The target was a GTPase from Bacillales.

Target sequence: MTIEMKNDLLNLPSLQLKMDTIVFENIDTKPNWSKAFEQLDGLLHKVANNFNYFIAKNDGELPSSTTYWTLYMDIASKLLYFTGLAHANLIAEDDMDARAHVSKFYELSASCIPNAHTENNEELLSEIQKSIYQLSGEEVKLTVADNVEQCIKAFKKFAESYEK

Starting binder sequence: MTEKEFRALLKRKRKVLKQQLTEENLKIYDKAVEEAIKKAKTEEERIKYAKEVWRFGVKLVNNQ

All structures and binding effects described here were computed, not measured.

## Candidate 1: Q19L

Q19L made the binder far less likely to bind, by the model. In the binder's first helix, Q19 had only grazed target Q16 and N120, yet with leucine there was no reliable pose. Such slight contacts did not explain the loss, and the starting design remained the baseline.

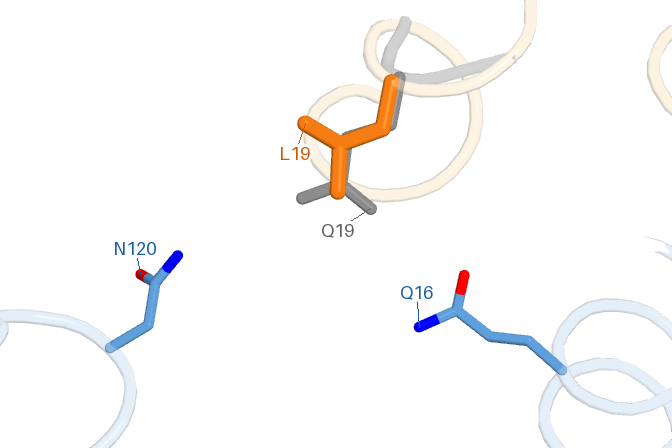
Q19L beside target Q16 and N120, with the old side chain gray, the new one orange and target residues blue. The close-ups each come from a single predicted structure, whose polar contacts are dashed; the text follows the consensus of the predictions, so the two can differ.

## Candidate 2: M1Y/L9F/R55L

With M1Y/L9F/R55L, the predicted likelihood of binding fell sharply. Binder M1 had rested on target T29, L9 had packed against target F24 and D28, and R55, in the third helix, had formed a salt bridge with target E25. The model could not place this candidate confidently. Added bulk or lost charge might have contributed, but the edits could not be separated.

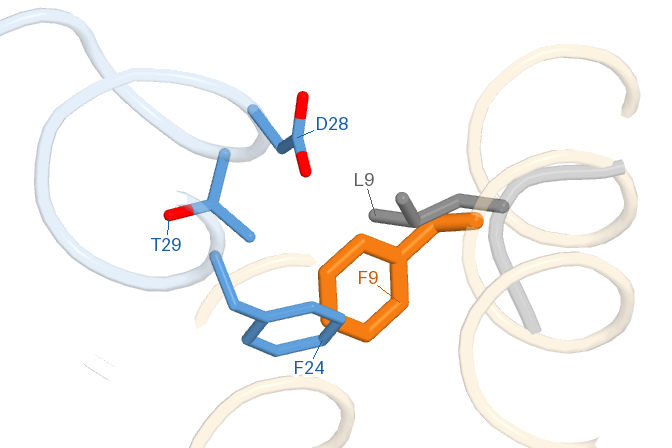
L9F laid onto the baseline pose, near target F24, D28 and T29.

## Candidate 3: Q19T/R55K/V58H

The model rated Q19T/R55K/V58H much less likely to bind. Binder Q19 had lightly touched target Q16 and N120, V58 had brushed target T21, and R55 had paired with target E25. Although lysine preserved the positive charge, no dependable pose emerged, and the cause could not be assigned to one edit.

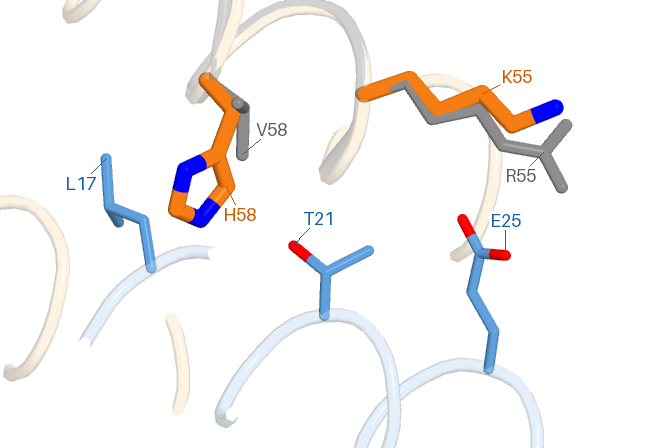
V58H and R55K laid onto the baseline pose, with target L17, T21 and E25.

## Candidate 4: R55G

R55G was more likely to bind, by the model, and became the baseline. Glycine gave up the salt bridge with target E25 and made no steady contact of its own. Meanwhile, binder K51 shifted from target E25 and T29 onto F24. That repacking may have helped, though the contacts did not clearly explain the gain. The salt bridge appeared dispensable in this setting.

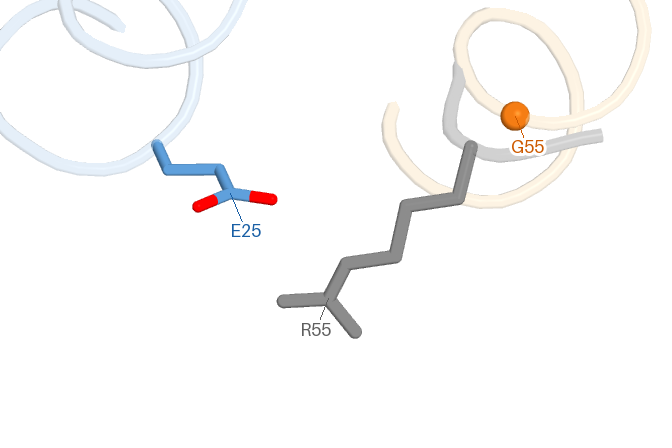
R55G opposite target E25.

## Candidate 5: R12K/A50T

R12K/A50T left the binder far less likely to bind in the prediction and was dropped. Binder K12 kept the salt bridge that arginine had made with target D28, and T50 packed on target F24, which alanine had only grazed in this baseline. The contacts therefore gave no explanation: closer packing and a conserved charge did not guarantee a better design.

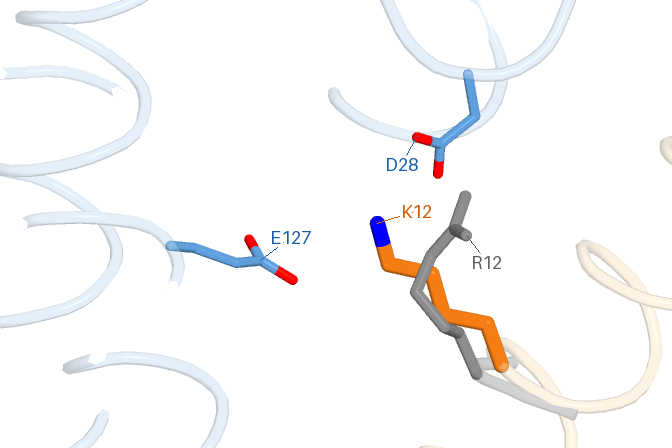
R12K with target D28 and E127.

## Candidate 6: L10F/Q20R/V61T

By the model, L10F/Q20R/V61T was far more likely to bind, and all three edits entered the baseline. Binder Q20 had packed on target P13 and hydrogen-bonded to its backbone and to Q16. R20 kept the bond to target Q16, packed along Q16 and L17, and formed a salt bridge with target D20. Arginine's long stem and charged tip plausibly suited this mixed patch, although its effect was not isolated.

Binder position 10 had no steady contact before or after, and T61 only brushed target L17, where valine had packed. Elsewhere, binder I47 met target K30, and K51 moved from target F24 back to E25.

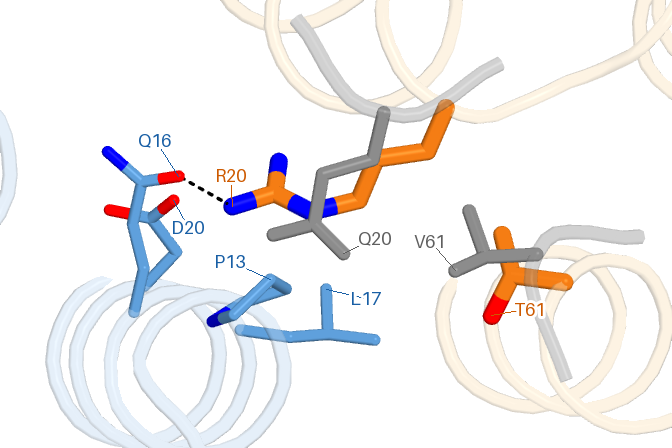
Q20R and V61T with target P13, Q16, L17 and D20.

## Candidate 7: M1N/R20D/A50Y

M1N/R20D/A50Y proved much less likely to bind in the model, which found no trustworthy pose. Aspartate at binder position 20 put a negative charge where arginine had paired with target D20, inviting repulsion. Tyrosine may have crowded target F24, against which A50 had fitted, and asparagine replaced the methionine lying on target T29. Any of these could have contributed.

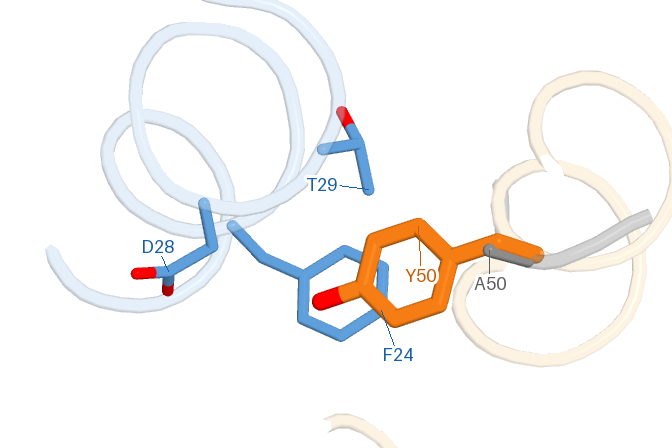
A50Y laid onto the baseline pose, near target F24, D28 and T29.

## Candidate 8: L9I

L9I alone made predicted binding far less likely. Binder L9 had packed against target F24, D28 and T29, whereas its isomer yielded no reliable pose. Isoleucine is similarly hydrophobic but branches nearer the backbone and favors helices less. The position thus seemed to need leucine's particular shape, and L9 stayed.

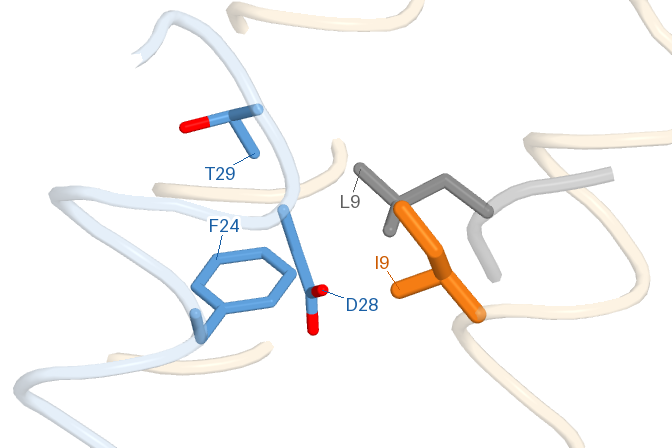
L9I beside target F24, D28 and T29.

## Candidate 9: R46F/G55R

The model judged R46F/G55R more likely to bind, making it the new baseline. Binder R55 restored the salt bridge with target E25, while position 46 made no steady target contact as either residue. Binder F10 now packed on target F24, and W54 lost its packing on target D20. Since removing R55 had helped earlier, either its value depended on the surrounding sequence or R46F supplied the gain indirectly.

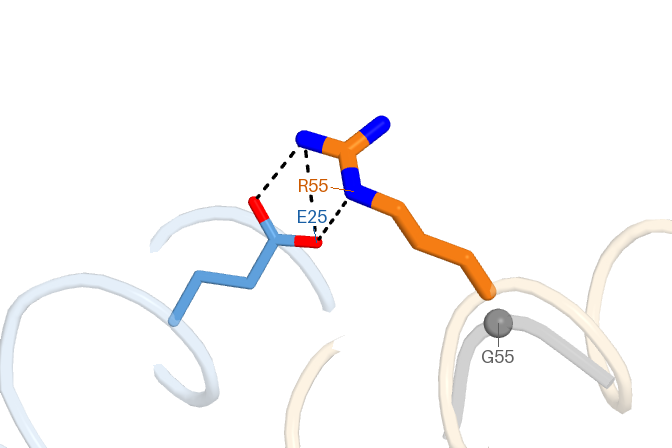
G55R opposite target E25.

## Candidate 10: Q19F/E44V/K51M

For Q19F/E44V/K51M, the computed likelihood of binding dropped steeply, and the pose became uncertain. The edits removed binder E44, which had formed a salt bridge with target K30, and K51, which had lain against target E25. Losing these complementary charges was one possible cause. However, Q19, which grazed target Q16, had also been replaced, and an edit there had already been damaging by itself.

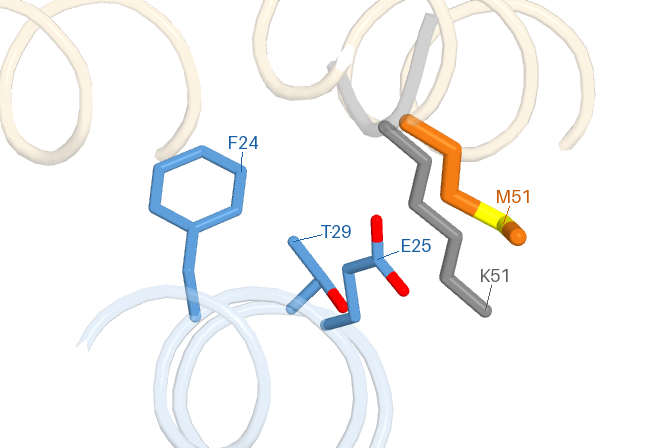
K51M laid onto the baseline pose, with target F24, E25 and T29.

## Candidate 11: R12M/K15V

R12M/K15V was far less likely to bind than the baseline, by the model. Binder R12 had paired with target D28 and K15 had skimmed target N120, but neither uncharged replacement held a steady contact. Binder V16 also lost its packing on target D20, and R20 lost its hydrogen bond to the backbone of target P13. The first helix seemed to have loosened beyond the edited sites.

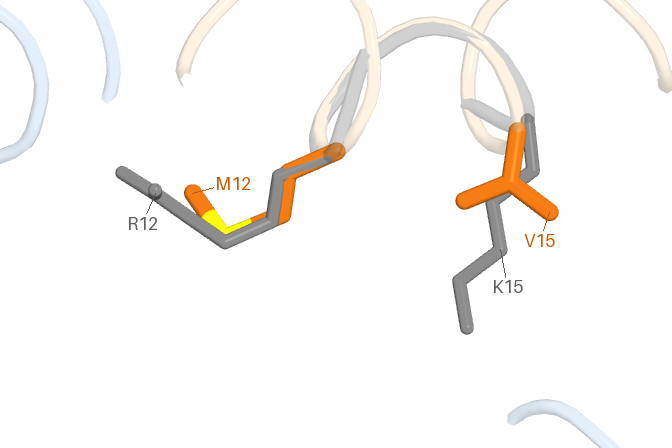
K15V and R12M, with the old binder laid onto the new pose and no target residue near enough to draw.

## Candidate 12: V16T/R20M/E44H

The model found V16T/R20M/E44H much less likely to bind. Binder T16 kept valine's packing on target D20, added a hydrogen bond to it and reached target L17. M20 packed on target P13 and L17 but could not reproduce arginine's hydrogen bonds to P13 and Q16.

Binder H44 lost the salt bridge with target K30, while I47 and K51 left target K30 and E25. These losses apparently outweighed the gains, which included renewed packing of binder W54 on target D20.

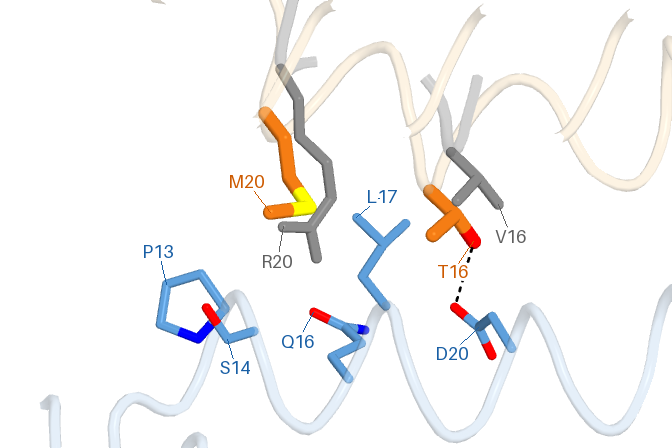
R20M and V16T with target P13, S14, Q16, L17 and D20.

## Candidate 13: R12N/K15I/A50L

With R12N/K15I/A50L, the binder was far less likely to bind, according to the model, and could not be placed with confidence. Asparagine lacked the charge R12 had offered target D28, and isoleucine replaced a lysine that merely brushed target N120. Leucine, like threonine and tyrosine before it, enlarged binder position 50 against target F24. Space there may have been limited, though no edit tested this alone.

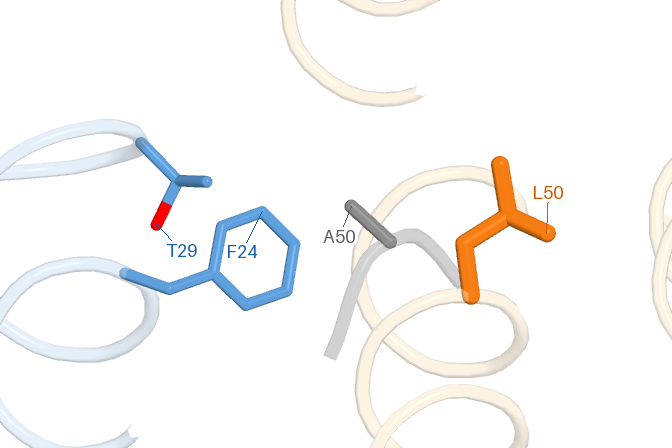
A50L beside target F24 and T29.

## Candidate 14: R12Q/V58A

R12Q/V58A greatly lowered the modelled likelihood of binding. Binder A58 still packed on target L17, as valine had, but Q12 lost the salt bridge with target D28. Binder R20 and W54 gained contact with target D20, while V16 left it and R20 let go of target P13 and L17. The resemblance to candidate 11 suggested that R12 helped seat the first helix, although charge alone had not sufficed in candidate 5.

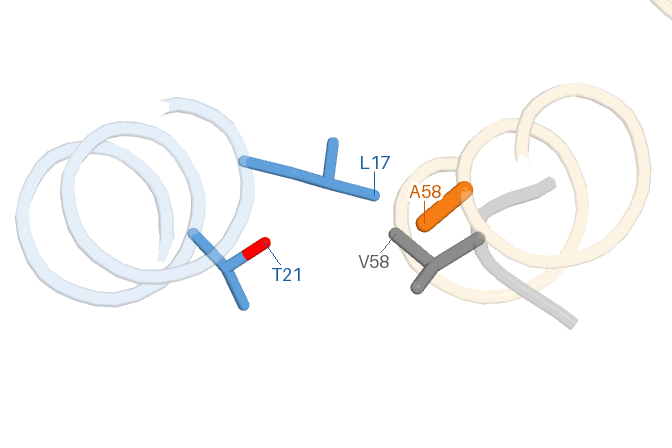
V58A with target L17 and T21.

## Candidate 15: L9Y/R20K/E44L

By the model, L9Y/R20K/E44L was much less likely to bind. Binder Y9 still packed on target D28 and hydrogen-bonded to its backbone, but lost leucine's contact with F24. K20 only grazed target P13, Q16 and L17, suggesting that lysine could not replace arginine's longer reach and broader hydrogen-bonding group.

Binder L44 abandoned target K30, and K51 left target E25. Extra packing of binder W54 on target L17 and D20 evidently did not compensate.

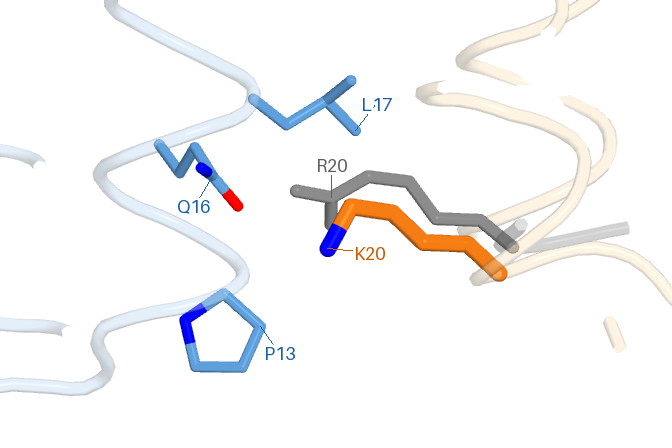
R20K with target P13, Q16 and L17.

## Candidate 16: M1Q/L9A/K51V

M1Q/L9A/K51V was predicted to be far less likely to bind, and no convincing pose was found. Binder M1 had packed on target T29, L9 on F24 and D28, and K51 on E25. Alanine and valine were probably too short to preserve their predecessors' contacts, though the individual effects remained unknown.

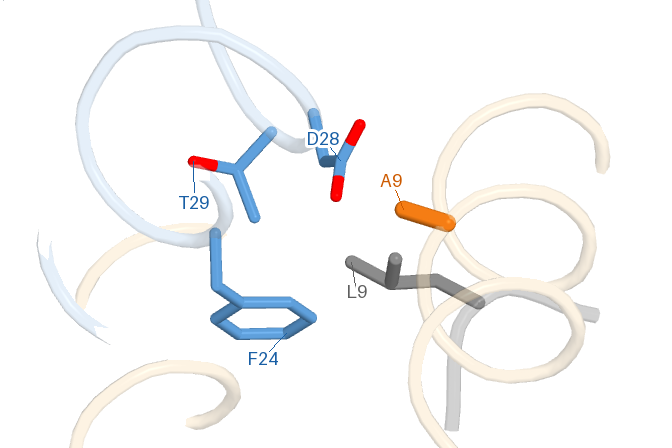
L9A beside target F24, D28 and T29.

## What the target favored

Candidate 9 was the best design, far more likely to bind than the start by the model, with a confidently predicted interface. It carried L10F/Q20R/R46F/V61T, with position 55 back to arginine.

Final binder sequence: MTEKEFRALFKRKRKVLKQRLTEENLKIYDKAVEEAIKKAKTEEEFIKYAKEVWRFGVKLTNNQ

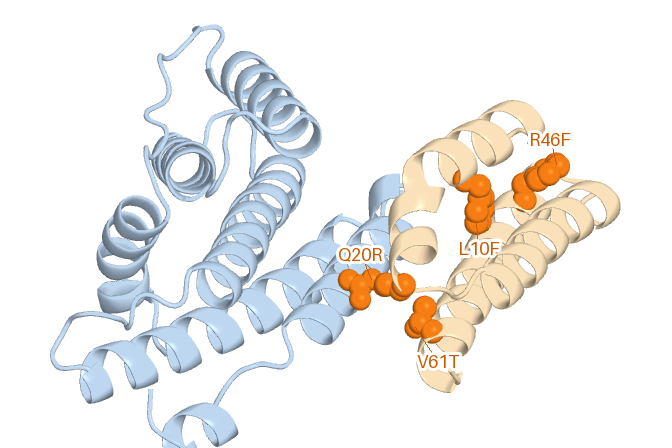
The final complex, with the target pale blue, the binder pale orange and side chains that differ from the start as orange spheres.

The predictions favored close, largely hydrophobic packing around target F24, supplied by binder L9, F10, A50, W54 and the stem of K13. Leucine at position 9 had the most direct support, and a small side chain seemed preferable at 50. Binder W54 also hydrogen-bonded to target T21, while V16, V58 and M1 covered target D20, L17 and T29.

Around that packing, the model favored complementary polar groups: binder R12 and K13 for target D28, E44 with neighboring I47 for target K30, and R20 for target Q16 and the P13 backbone. Binder K51 and R55 faced target E25, although the benefit of R55 was uncertain.

The predictions argued against replacing binder L9 or Q19 and, on the weaker evidence of combined edits, against enlarging A50 or removing the charges at 12, 20, 44 and 51. Even conservative swaps, leucine to isoleucine or arginine to lysine, appeared only in candidates that were much less likely to bind by the model.